Student: What surface does this minibinder cover on its target, large ribosomal subunit protein uL23 from Candidatus Roizmanbacteria?

Target: MTNIILKSPVVTEKATALAQKNVYAFIVSLLATKDQIRNAVESYYGVKVGSIRITIRKGKVQRVGKRMVPKLVANKKIAYITVTKGSISLFPKA

Starting binder: SDGDEEELDRVRDYTNRLVDAAPDILESGGGDIEAIEASIRIIRRLRRRYPELREELEDNIDLLQLIIELIREES

Predicted starting complex, target first:
């Protein structure tokens, strides 16, 4: 599922721990503002958002494949979203 | 403009690692809040030193404070 503002949920073990406490991590558009992120999450998931915290992960060269070829990894903006009403089901049942 | 972009990127990477460690403490069931508080103190010092990153580092501090609150609510 793709959205202009919300690109994808972060599904890692650390993100799962936060989700159990109603704090959800999403990769969002680099151009997204906190207001745009709030509106997108509330509209798409039908929840109420409390706070939004943003981190930016800078792109870097990483080696990929068997040949260890350098590849530039793009910047990512991650939003940590506190939900005050409702919940978001982002993670596999485990 | 005023800061070395490479140095700002190193500060971001370091503070992101401090933030990323905090959920492990929450997951371990009442983990060491003092470790998170130490991370907050570090990030506060970096916020003063690198005003270019103020908004990002304030968000980092707020997230760590939220995690402390979540740990305390479990007790």
């Amino acid at each position: 599922m793709t959205n202009i503002i919300l690109k994808s949920p972060v599904v890692t073990e650390k993100a799962t721990a936060l989700a159990q406490k109603n704090v959800y991590a999403f990769i969002v558009s680099l151009l997204a503002t906190k207001d745009q992120i709030r509106n997108a999450v509330e509209s798409y998931y039908g929840v109420k958002v409390g706070s939004i915290r943003i981190t930016i992960r800078k792109g870097k060269v990483q080696r990929v494949g068997k040949r260890m070829v350098p590849k530039l990894v793009a910047n990512k903006k991650i939003a940590y979203i506190t939900v005050t009403k409702g919940s978001i089901s982002l993670f596999p049942k485990a | 403009s005023d800061g070395d972009e490479e140095e700002l990127d190193r500060v971001r990477d370091y503070t992101n690692r401090l933030v990323d460690a905090a959920p492990d403490i929450l997951e371990s069931g009442g983990g060491d809040i003092e470790a998170i508080e130490a991370s907050i103190r570090i990030i506060r010092r970096l916020r003063r030193r690198y005003p270019e990153l103020r908004e990002e580092l304030e968000d980092n501090i707020d997230l760590l404070q939220l995690i402390i609150e979540l740990i305390r609510e479990e007790s």

Tutor: Its first and third helices lie across a target helix carrying Lys14, Ala17, Leu18 and Lys21, and across neighbouring strands carrying Val23, Arg53 to Arg57, and Tyr80. Target Lys34 and Lys58 flank this positively charged surface. Every structure and binding effect here is a computer prediction, with nothing measured.

Student: Each round edits the best binder so far, the parent. What happens with L26I, E27G, E56R and N60D?

Tutor: Binder Leu26 and Glu27 rest against target Lys21 and Ala17, while Glu56 and Asn60 graze target Ile56 and Thr55. Predicted binding is reduced, and the model cannot place the binder reliably. Glycine may loosen the helix, and arginine adds positive charge near a positive surface, but the effects cannot be separated.

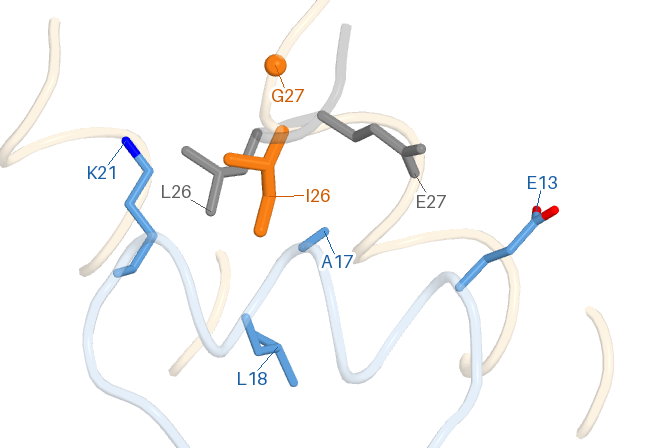
L26I and E27G near target Glu13, Ala17, Leu18 and Lys21, with old side chains gray, new ones orange and target residues blue. The close-ups each come from a single predicted structure, whose polar contacts are dashed; a bond that most other predictions lack is treated as absent in the text.

Student: How about L18N and V19I, in the first helix?

Tutor: Neither the binder's Leu18 nor its Val19 keeps a steady hold on the target. The pair improves predicted binding and gives us a new parent. Ile19 reaches target Tyr80, while Asn18 stays out of contact, and binder Arg12 and Asp24 stop lying against target Lys58 and Lys14. Isoleucine's extra carbon may fill a gap, though neither edit is tested alone.

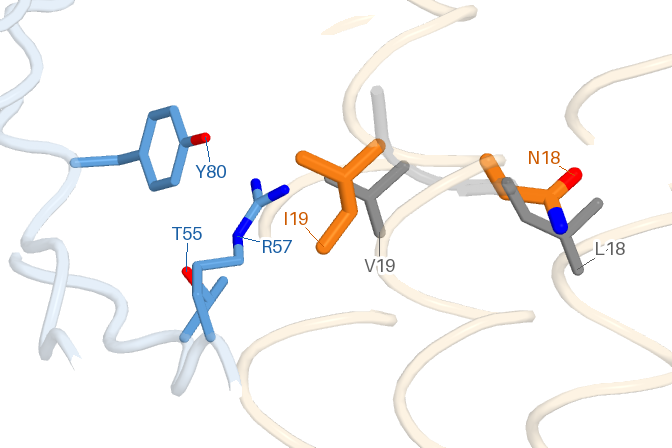
V19I and L18N, with target Thr55, Arg57 and Tyr80.

Student: Next come D9F, L26F, L63D and E74D.

Tutor: Binder Asp9 touches target Lys58, Leu63 sits against target Arg53 and Tyr80, and both Leu26 and Glu74 meet target Lys21, the glutamate through a salt bridge. Predicted binding is greatly reduced, with no trustworthy arrangement of the complex. I suspect L63D, since burying a carboxylate where leucine fits costs favorable contact with water, but the other edits could contribute.

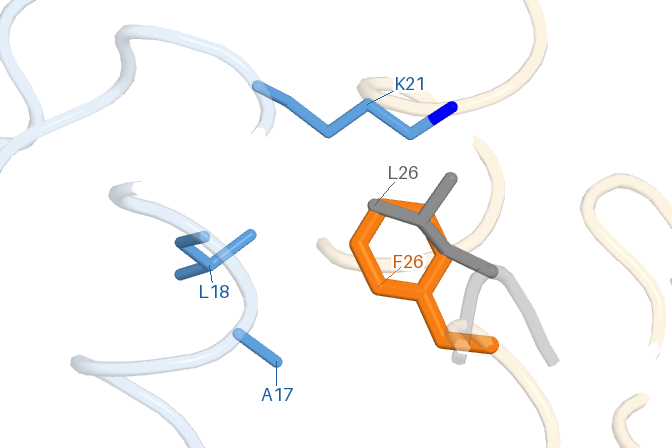
L26F beside target Ala17, Leu18 and Lys21.

Student: What do P23Q and L63Y do?

Tutor: Binder Pro23 nestles against target Lys14 and Leu18, and Leu63 again starts on target Arg53 and Tyr80. Here too, predicted binding is sharply reduced and the binder's placement is uncertain. Glutamine may be too polar for its patch, or tyrosine too bulky for the leucine's space.

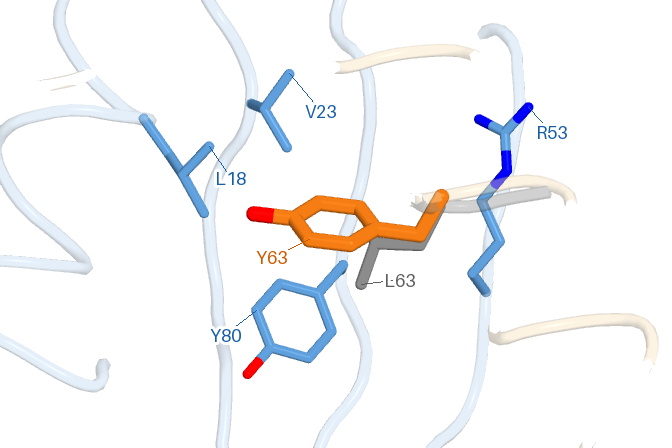
L63Y, overlaid on the parent's pose, with target Leu18, Val23, Arg53 and Tyr80.

Student: And L26V with E27M?

Tutor: In the parent, Leu26 leans on target Lys21 and Glu27 on target Ala17. These edits reduce predicted binding. Val26 keeps its partner, and Met27 touches target Glu13 as well as Ala17. Binder Asp24 settles back against target Lys14, but Ile67 loses target Leu18. Valine's poor fit to helices or a small shift of the binder might outweigh the added contacts.

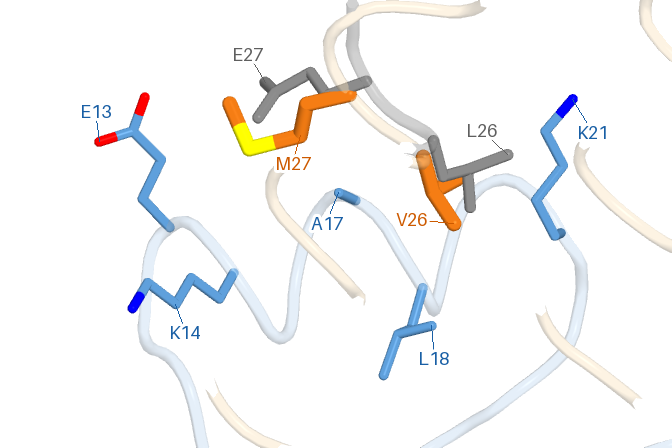
E27M and L26V near target Glu13, Lys14, Ala17, Leu18 and Lys21.

Student: What about P23L and E74D?

Tutor: Binder Pro23 contacts target Lys14 and Leu18, while Glu74 lies along target Lys21 and pairs with its charge. Predicted binding is greatly improved, so this becomes the parent. Leu23 has the proline's partners, and the shorter Asp74 keeps the salt bridge. Binder Leu26 moves from target Lys21 to Ala17, Glu27 meets target Glu13, and Ile19 leaves target Tyr80. Leucine plausibly covers the nonpolar patch better and restores a backbone hydrogen bond that proline cannot donate, although Asp74 may share the credit.

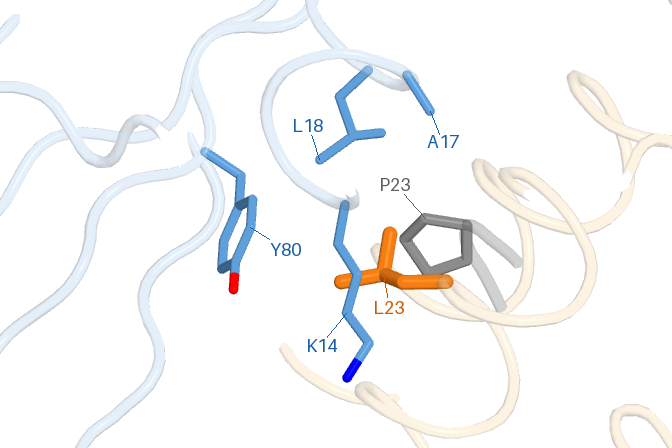
P23L with target Lys14, Ala17, Leu18 and Tyr80.

Student: Suppose those positions change again, to L23K and D74E?

Tutor: Binder Leu23 covers target Lys14 and Leu18, and Asp74 pairs with target Lys21. The result is much reduced predicted binding, without a dependable model of the complex. Earlier parents accommodate Glu74, so Lys23 is the likelier cause: it would bring a positive charge beside the target's lysine and leucine.

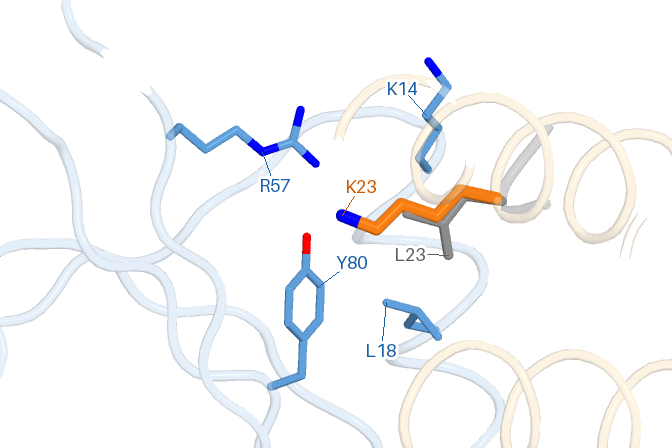
L23K, overlaid on the parent's pose, with target Lys14, Leu18, Arg57 and Tyr80.

Student: What happens with E37Q and I43T?

Tutor: Glu37 and Ile43 belong to the binder's second helix and have no lasting contact with the target. Predicted binding is essentially unchanged, and the parent stays. The replacements do not engage the target either, which probably explains the tolerance.

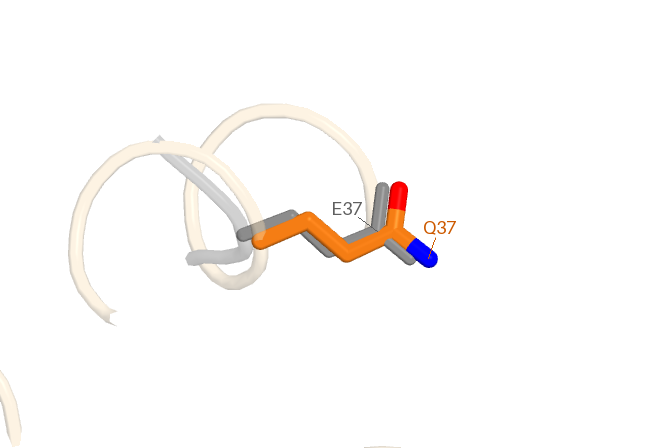
E37Q, with no target residue near enough to be drawn.

Student: Now D20T, L66F, L70Q and D74S?

Tutor: Binder Asp20 and Asp74 form salt bridges with target Arg57 and Lys21. Leu66 touches target Val23 and Arg53, and Leu70 touches target Lys21. Together, the edits leave predicted binding greatly reduced. Thr20 now meets target Lys14, Phe66 meets target Lys21 and Val23, and Gln70 stays on that lysine, to which Ser74 hydrogen-bonds. Neutral contacts probably compensate poorly for the lost charge pairs, though the altered packing may also matter.

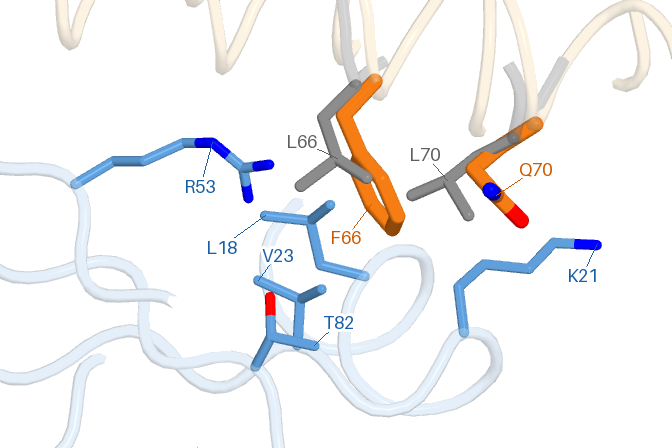
L66F and L70Q with target Leu18, Lys21, Val23, Arg53 and Thr82.

Student: How does L23K fare alongside L66Y?

Tutor: Binder Leu23 starts against target Lys14 and Leu18, and Leu66 against target Val23 and Arg53. Predicted binding is again heavily reduced, and no reliable placement emerges. This fits the suspicion about lysine at 23, although tyrosine could also crowd the target's strands.

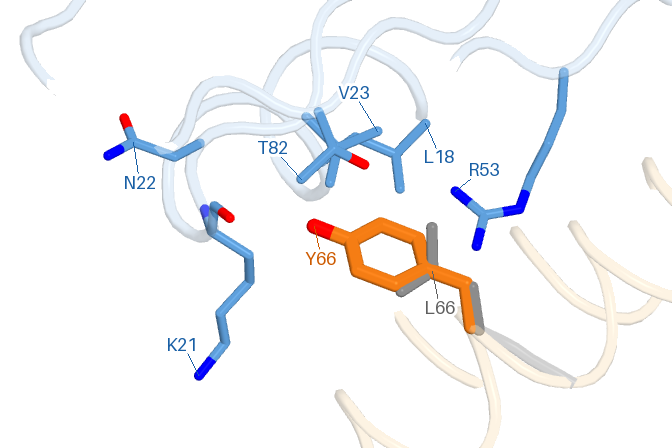
L66Y, overlaid on the parent's pose, with target residues including Lys21, Val23 and Arg53.

Student: And L23A with D62Q?

Tutor: Binder Leu23 spans target Lys14 and Leu18, while Asp62 lies against target Arg53. There is a large reduction in predicted binding. Ala23 reaches only the lysine, Gln62 stays by the arginine, and binder Leu26 loses target Ala17. Binder Asp9 gains a salt bridge to target Lys58, and Asn16 a hydrogen bond to target Thr55. Alanine suits a helix, so if position 23 is responsible, side-chain coverage matters beyond simply removing proline. Losing the charge at 62 may hurt too.

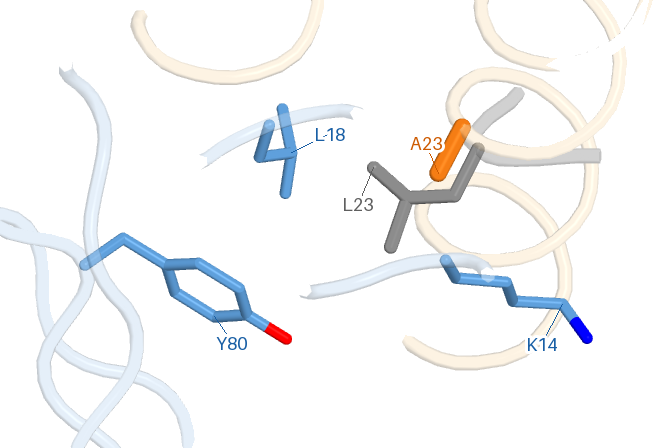
L23A beside target Lys14, Leu18 and Tyr80.

Student: What do D62W and E73W bring?

Tutor: Binder Asp62 contacts target Arg53, and Glu73 just brushes target Lys21. With the tryptophans, predicted binding is strongly reduced. Trp62 still lies on the arginine, Trp73 finds no steady partner, and binder Leu26 slips off target Ala17. Tryptophan can stack on arginine, but perhaps that cannot repay the removal of negative charge near basic residues.

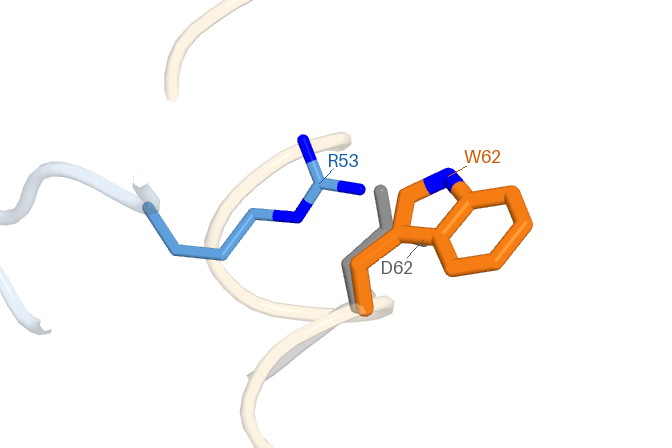
D62W next to target Arg53.

Student: What about R12Q and L63N?

Tutor: Binder Arg12 only skims target Ile56, whereas Leu63 is seated on target Arg53 and Tyr80. Predicted binding is reduced by a wide margin, and the complex cannot be modelled with confidence. Asparagine is the stronger suspect: it is near leucine's size, but polar, and ill suited to an aromatic ring and arginine's hydrocarbon stem.

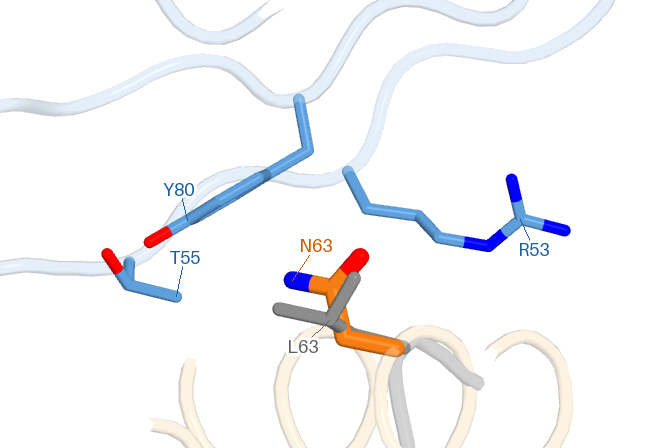
L63N, overlaid on the parent's pose, with target Arg53, Thr55 and Tyr80.

Student: And E27D with L63I?

Tutor: Binder Glu27 touches the like-charged target Glu13, and Leu63 has its usual partners, target Arg53 and Tyr80. Even these conservative edits greatly reduce predicted binding. Asp27 loses the touch but stays near the repelling charge, while Ile63 keeps the leucine's partners. The contacts hardly explain so large an effect. Isoleucine's earlier branch may fit less well, and both replacements favor helices less.

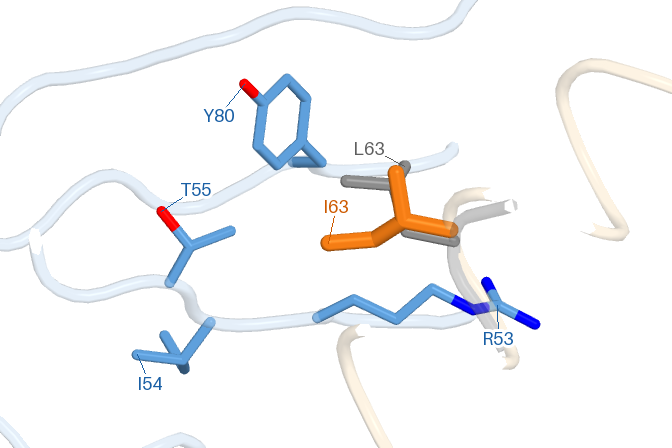
L63I with target Arg53, Ile54, Thr55 and Tyr80.

Student: What follows from Y14E and N60P?

Tutor: Binder Tyr14 has no stable target contact, and Asn60 lightly touches target Ile54 and Thr55. Predicted binding stays about the same, so the parent is kept. Glu14 remains out of contact and Pro60 is just as peripheral, while binder Ile19 and Asp59 settle against target Thr55 and Ile54, respectively. Proline often disrupts helices, so its tolerance here is not well explained.

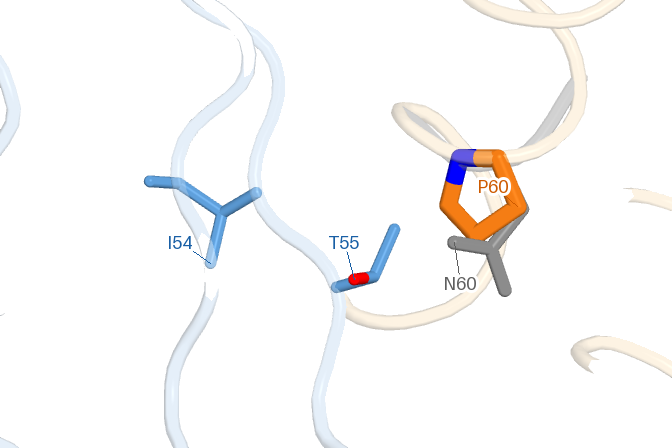
N60P near target Ile54 and Thr55.

Student: How about E34R, E55D, Q65N and L70F?

Tutor: Of these binder residues, only Leu70 steadily touches the target, at Lys21. This set improves predicted binding and is carried forward. Phe70 spreads across target Leu18, Lys21 and Val23, while the other replacements stay out of contact. Binder Asp9 gains a salt bridge to target Lys58, Glu56 hydrogen-bonds to the backbone of target Ile56, and Leu66 loses target Val23. The ring's broader nonpolar coverage is a plausible cause, though no variant isolates it.

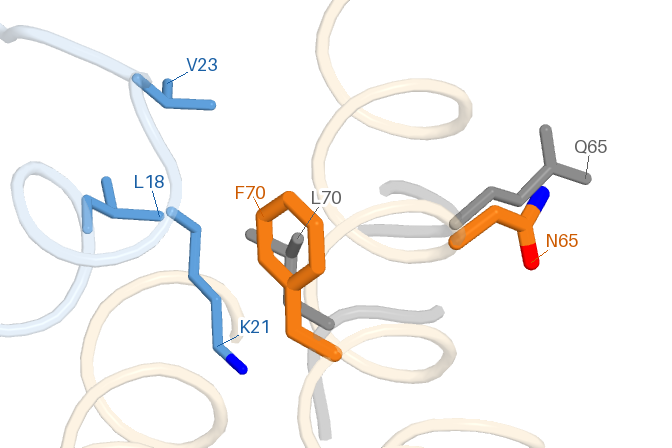
L70F and Q65N, with target Leu18, Lys21 and Val23.

Student: Which design is best overall?

Tutor: That last one, with L18N, V19I, P23L, E34R, E55D, Q65N, L70F and E74D. Its interface is modelled confidently, and predicted binding is greatly improved over the start.

Final binder: SDGDEEELDRVRDYTNRNIDAALDILESGGGDIRAIEASIRIIRRLRRRYPELRDELEDNIDLLNLIIEFIREDS

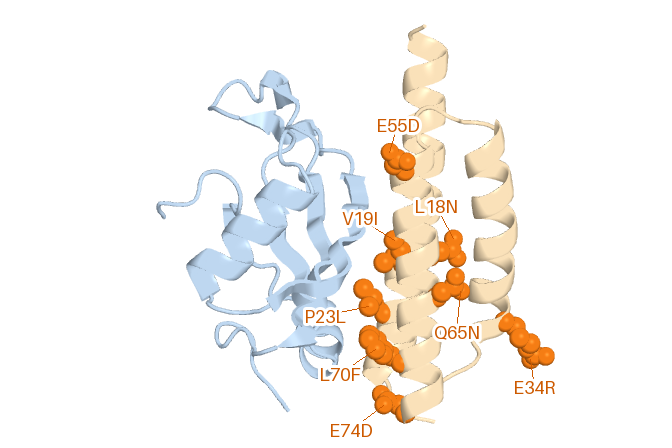
The whole final complex, with the target pale blue, the binder pale orange and side chains that differ from the start as orange spheres.

Student: So what does this target want from a binder?

Tutor: The predictions favor well-fitted nonpolar side chains: leucine at binder position 23 against target Lys14 and Leu18, leucine at 63 against target Arg53 and Tyr80, and phenylalanine at 70 across target Leu18, Lys21 and Val23.

Around these, they favor acids. Binder Asp9, Asp20, Asp24, Asp59 and Asp74 pair with target Lys58, Arg57, Lys14, Lys34 and Lys21, respectively, and Asp62 lies by target Arg53. Binder Asn16 and Glu56 hydrogen-bond to the backbone of target Ile56, and Asp59 to that of target Ile54.

Since edits always come in groups, the cautions are inferences. The predictions argue against lysine, glutamine or alanine at 23, aspartate, asparagine, tyrosine or even isoleucine at 63, aromatic rings at 66, and removing the acids at 20, 62 and 74. The tested positions away from the interface appear more forgiving.